# Substitutions in a nanobody against a halobacterial UspA protein

The target is a nucleotide-binding protein of the UspA family from Halobacteria, possibly a single domain of it: MSFETYLVPTDGSDPAEAAAERAFDLAAQCNASIHVLSVADDSVWAGIAQGDDTAEIRERLHERASNRALTLRKDAQDRGLDAIVAVRTGTPADEIVEYASTEPIDAIVMGTAGRGGLRRAIVGSVADKVVRTAPVPVMTVNTTTAEGDDPRPLATPTG

The starting nanobody, numbered sequentially like the target, is: QVQLQESGGGLVQAGGSLRLSCAASGRTSLIGGVGWFRQAPGKEREFVAAIEFEDDGTYDADSVKGRFAISRDNAKNTVYLQMNSLKPEDTAVYYCAAAVRDEDSPERTYKPYWGQGTQVTVSS

All structures and binding outcomes here come from computed models of the complex, and none is measured.

1. We begin with Tyr110 to Arg, in the binder's CDR3, and predicted binding is diminished. The tyrosine rests against the target's helical Ser43 and Val44, whereas with arginine the model cannot place the binder reliably. A flexible, charged side chain probably covers valine less well than a ring does. The starting design remains our template, the best design so far.

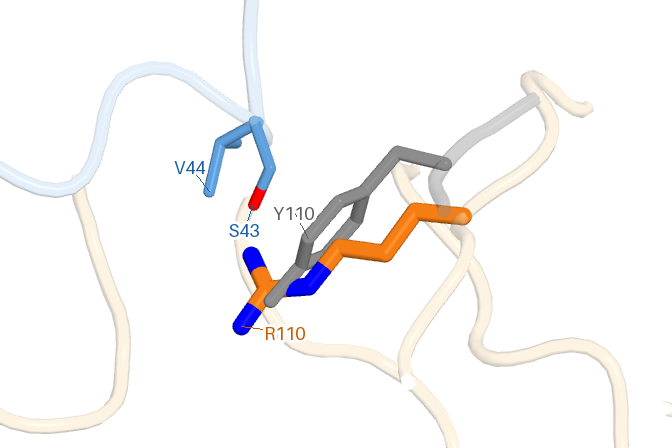
Tyr110 to Arg beside target Ser43 and Val44, with the old side chain gray, the new one orange and target residues blue. Throughout, dashed lines are the polar contacts of just the one model drawn; the text counts only contacts that most of the models share.

2. Carrying Ala99 to Gly and Arg108 to Pro, both in CDR3, the modelled complex appears more stable. Alanine presses against target Val44 and Ile48, which glycine only grazes, and position 108 stays at the fringe. Binder Glu52 trades a hydrogen bond to target Trp45 for salt bridges with Arg64 and Arg115, while binder Glu54 bonds to the Arg115 backbone. We cannot credit either substitution alone, and both enter the template.

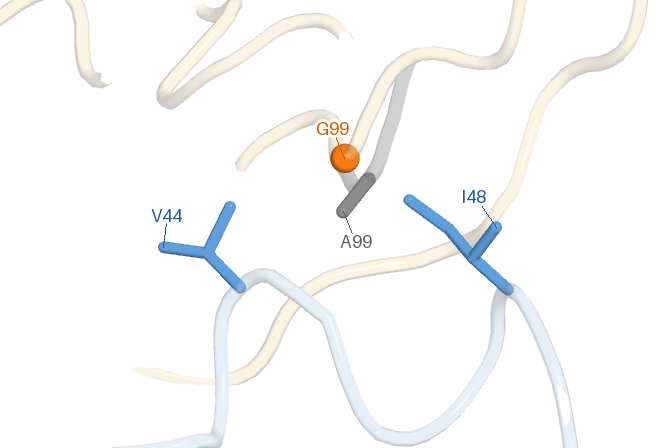
Ala99 to Gly, with target Val44 and Ile48.

3. The candidate containing Pro112 to Ile, in CDR3, is predicted to bind more loosely. Both side chains lie against Gly47 and Ile48 in a target loop, but the polar links just gained by binder Glu52 and Glu54 disappear. Proline's rigidity may help set how the binder sits, so it stays.

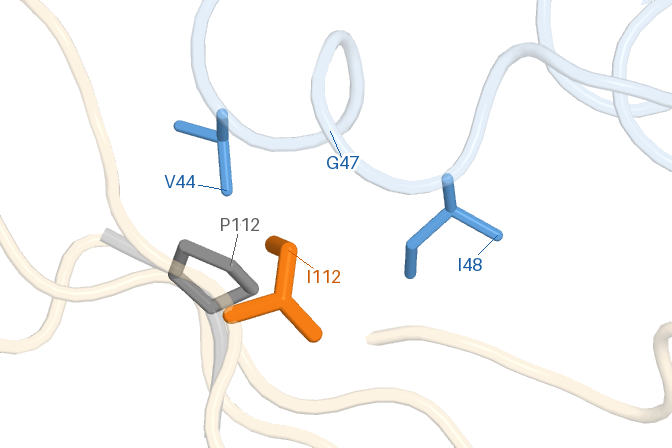
Pro112 to Ile, with target Val44, Gly47 and Ile48.

4. Applied to the template, Gly33 to Asp in CDR1 favors predicted binding. Glycine hardly reaches target Val44 and Trp45, while aspartate settles against both, suggesting that a short side chain fills a gap. In the binder's framework, Phe37 gains contact with Trp45, and Phe47 moves from target Glu56 to Asp53. Although binder Tyr59 loses a hydrogen bond to target Arg64, this becomes the template.

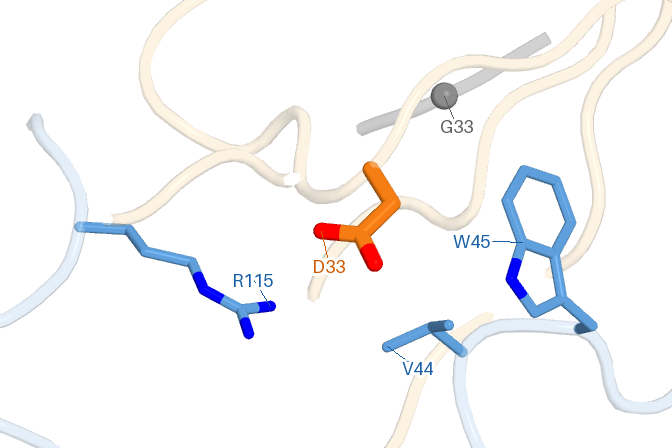
Gly33 to Asp, with target Val44, Trp45 and Arg115.

5. As for Arg101 to Ser, in CDR3, this candidate is expected to bind much like the template. Arginine hydrogen-bonds to the backbone of target Gly116, and serine makes no lasting contact. That bond apparently contributes little, and the template is unchanged.

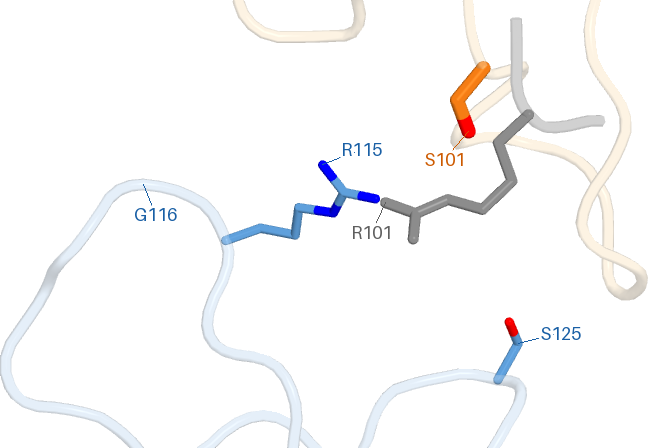
Arg101 to Ser, with target Arg115, Gly116 and Ser125.

6. Next we examine Asp33 to Tyr, and predicted binding is greatly diminished. Tyrosine still lies against target Val44 and Trp45, but binder Tyr59 loses its hydrogen bond to that tryptophan. The larger ring may crowd a space that suits a compact residue, so we keep aspartate.

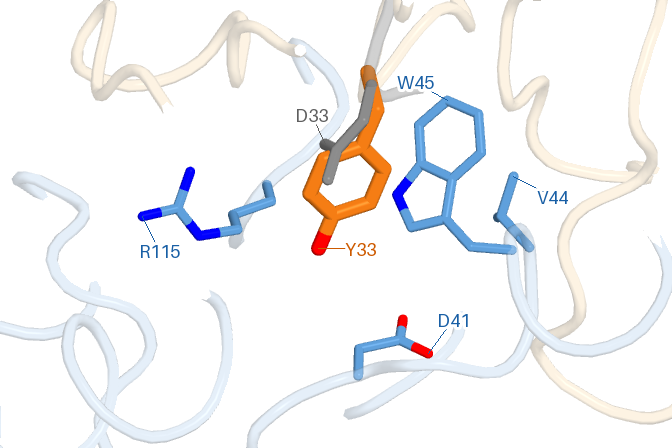
Asp33 to Tyr, with target Asp41, Val44, Trp45 and Arg115.

7. With Phe53 to Gln in CDR2, the modelled complex appears about as stable as before. Neither side chain holds a persistent contact with the target, so exchanging a ring for an amide seems to cost and gain little. Phenylalanine stays.

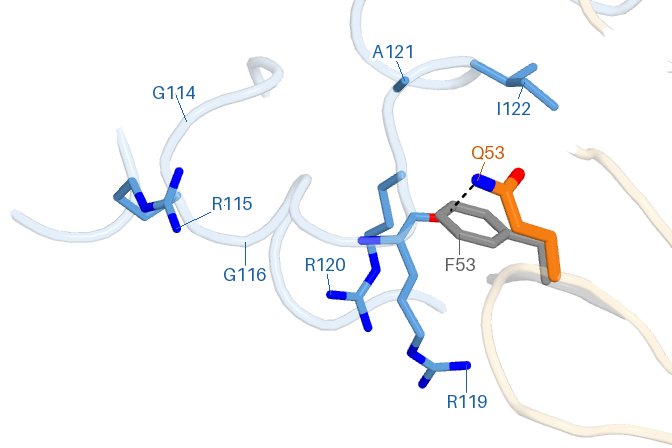
Phe53 to Gln, near target Gly114 to Gly116 and Arg119 to Ile122.

8. The sequence containing Tyr59 to Asp in CDR2 and Gly99 to Thr in CDR3 is predicted to bind far more loosely. Tyr59 hydrogen-bonds to target Trp45 and lies along Arg60, Leu61 and Arg64 of a target helix, while Gly99 skims Val44 and Ile48. The candidate has no dependable placement. Losing the ring or crowding position 99 could each be responsible, and we keep neither substitution.

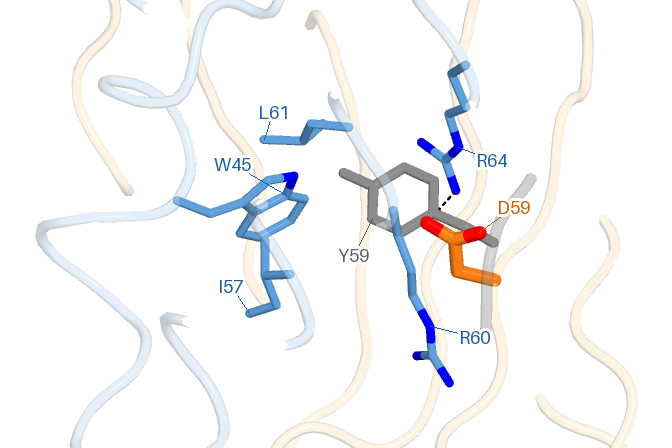
Tyr59 to Asp, with target Trp45, Ile57, Arg60, Leu61 and Arg64.

9. Pairing Gly35 to Ala in CDR1 with Tyr59 to Asp strongly disfavors predicted binding. Gly35 sits just within reach of target Trp45, and again the model finds no convincing arrangement. Asp59 is shared with the previous candidate, which suggests that nearby target arginines cannot compensate for the lost ring, though it is never tested alone. The template stands.

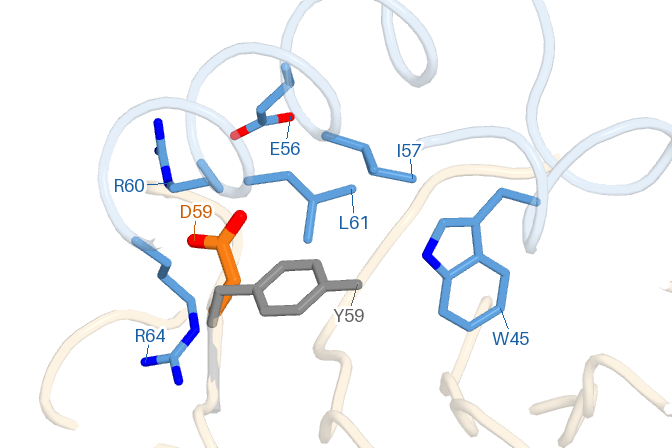
Tyr59 to Asp, with the variant laid onto the earlier design's pose, beside target Trp45, Arg60, Leu61 and Arg64.

10. Turning to Pro108 to Ser with Tyr110 to Leu, we get looser predicted binding. Position 108 only brushes target Ser125 either way, but leucine gives up tyrosine's contact with target Val44. Binder Pro112 also leaves target Gly47, while binder Phe37 picks up Ala49. As in the first candidate, the missing ring is a plausible cause, although serine may contribute. Neither is kept.

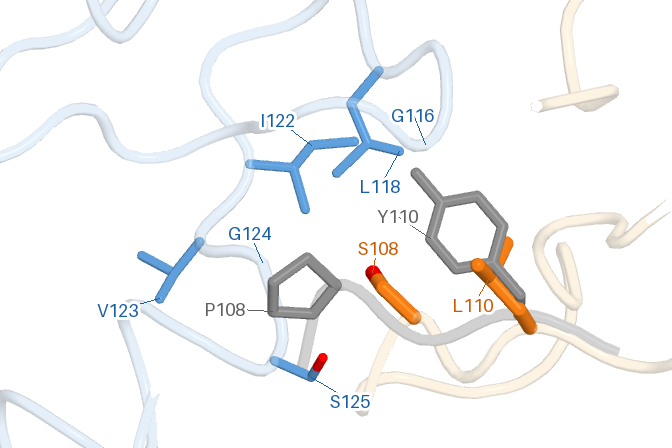
Tyr110 to Leu and Pro108 to Ser, with the old binder laid onto the new pose, near target Leu118 and Ile122 to Ser125.

11. Here we examine Phe53 to Tyr, and predicted binding is enhanced. Where phenylalanine has no stable partner, tyrosine lies against Arg119 in a target loop and hydrogen-bonds to it. Binder Arg101 also gains a hydrogen bond to target Ser125. Since glutamine brings no benefit, the useful feature seems to be a polar group at the end of a ring. This is our new template.

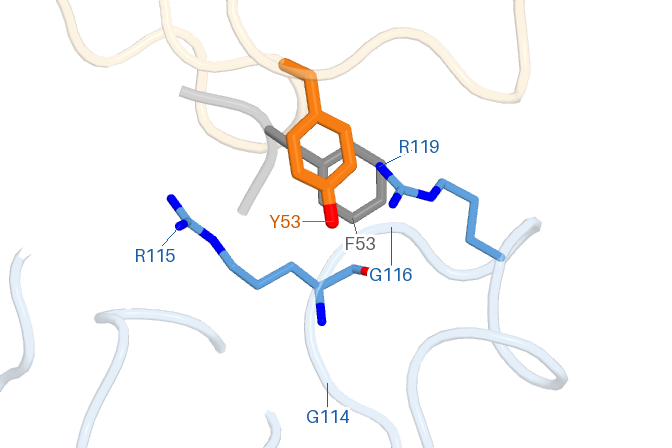
Phe53 to Tyr, with target Gly114, Arg115, Gly116 and Arg119.

12. Carrying Asp33 to Gly and Arg101 to Ser, the modelled complex appears less stable. Glycine largely withdraws from target Val44 and Trp45, and serine loses arginine's contacts with target Ile122 and Ser125. Binder Phe37 leaves Trp45, while binder Glu52 bonds to that tryptophan and loses its salt bridge with target Arg68. We keep the template.

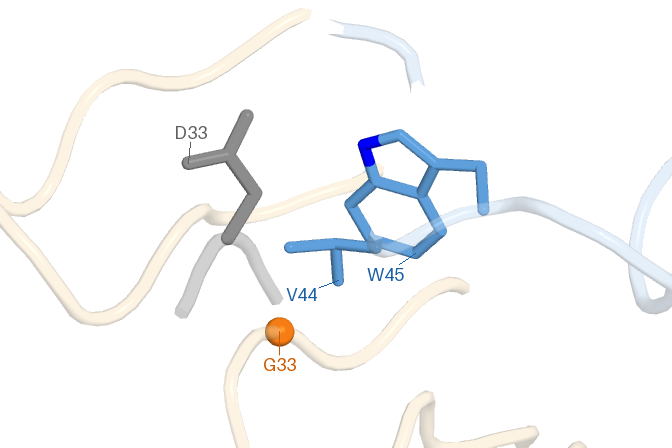
Asp33 to Gly, with target Val44 and Trp45.

13. The candidate containing Asp33 to Gly alone is predicted to bind far more loosely. The same rearrangement around target Trp45 recurs, and binder Tyr53 no longer rests against target Arg119. This isolates the value of Asp33, which stays. The contacts do not clearly explain why the penalty is smaller when Ser101 is also present.

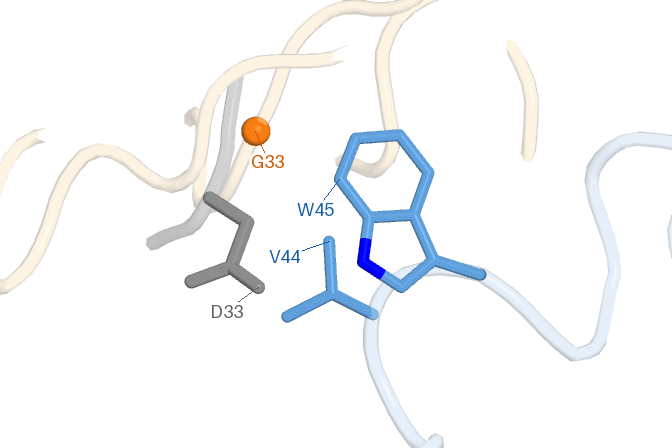
Asp33 to Gly as a single substitution, with target Val44 and Trp45.

14. Applied to the template, Glu52 to Asp in CDR2 is roughly neutral for predicted binding. Both acids lie against target Arg64 and form salt bridges with Arg64 and Arg68. These long, flexible partners can presumably adjust to either length. Glutamate is retained.

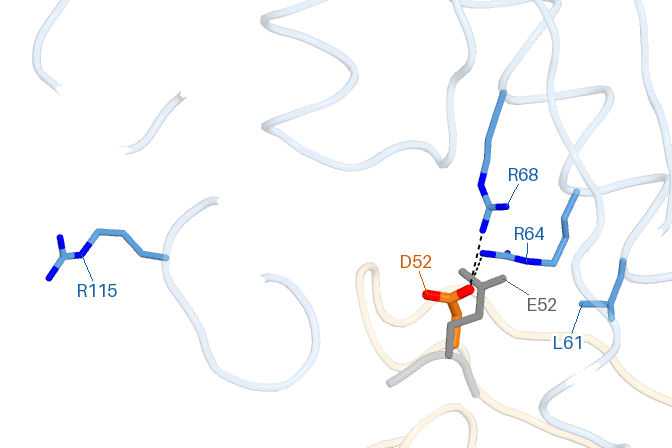
Glu52 to Asp, with target Leu61, Arg64, Arg68 and Arg115.

15. As for Gly35 to Leu, we get far looser predicted binding. Glycine just grazes target Trp45, and with leucine no trustworthy complex emerges. The tryptophan probably needs the room that glycine leaves, which also fits the earlier candidate containing Ala35. Glycine stays.

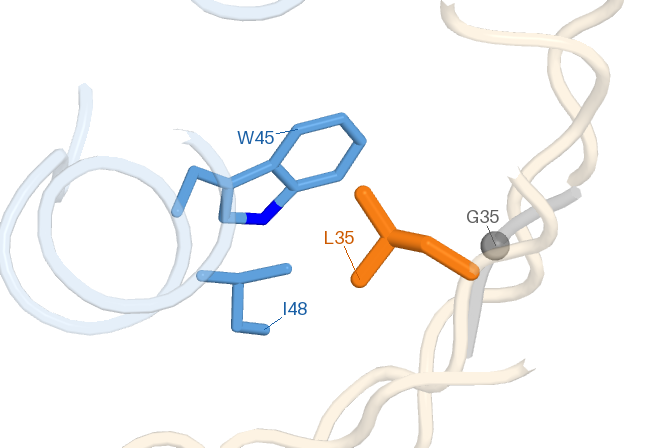
Gly35 to Leu, with target Trp45 and Ile48.

16. We now examine Asp33 to Met with Pro112 to His, and predicted binding is greatly diminished. Methionine still meets target Val44 and Trp45. Histidine keeps contact with target Ile48, exchanges Gly47 for Ala46, and hydrogen-bonds to the backbone of Val44 and Ala46. But the binder shifts, losing Tyr59's bond to target Trp45, Tyr53's packing against Arg119 and Phe37's against Ile57. Binder Glu46 also approaches the like-charged target Asp53. We cannot separate the two substitutions, and neither is kept.

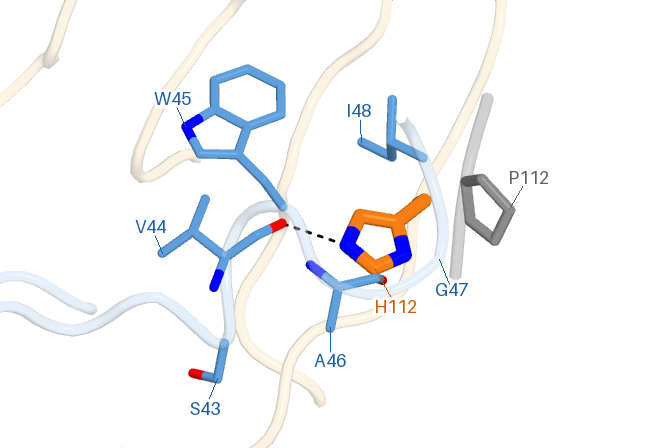
Pro112 to His, with target Ser43 to Ile48.

The best design is therefore candidate 11, combining Gly33 to Asp, Phe53 to Tyr, Ala99 to Gly and Arg108 to Pro. It is predicted to bind far better than the start, with moderate confidence in its interface.

Its sequence is: QVQLQESGGGLVQAGGSLRLSCAASGRTSLIGDVGWFRQAPGKEREFVAAIEYEDDGTYDADSVKGRFAISRDNAKNTVYLQMNSLKPEDTAVYYCAAGVRDEDSPEPTYKPYWGQGTQVTVSS

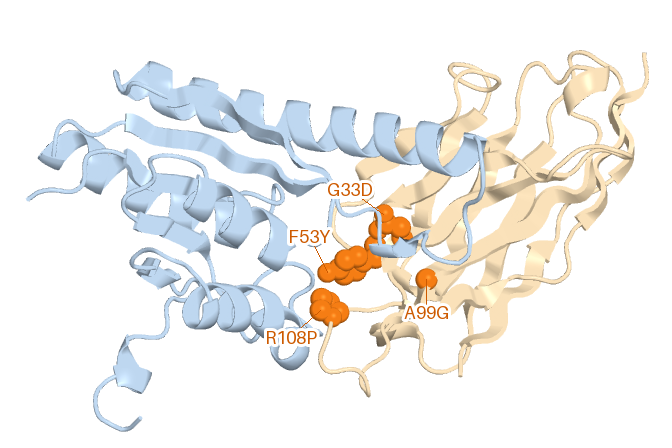
The whole final complex, with the target pale blue, the binder pale orange and side chains that differ from the start as orange spheres.

So what does this target want? The predictions favor a close fit around its hydrophobic Val44, Trp45 and Ile48. On the binder, that means a compact aspartate at 33, glycine at 35, tyrosine at 110 and proline at 112, supported by Phe37, Ala50, Ala97 and Trp114. Along the target helix from Asp53 to Arg68, the models favor Phe47 and Tyr59 for packing, and either acid at binder position 52 to meet Arg64 and Arg68. Tyrosine at binder position 53 adds a hold on target Arg119, and Gly99 and Pro108 are supported only as a pair.

The predictions argue against bulk at binder positions 33 and 35, emptying position 33, and replacing Tyr110 or Pro112. Replacing Tyr59 also looks risky, though that evidence comes only from paired substitutions.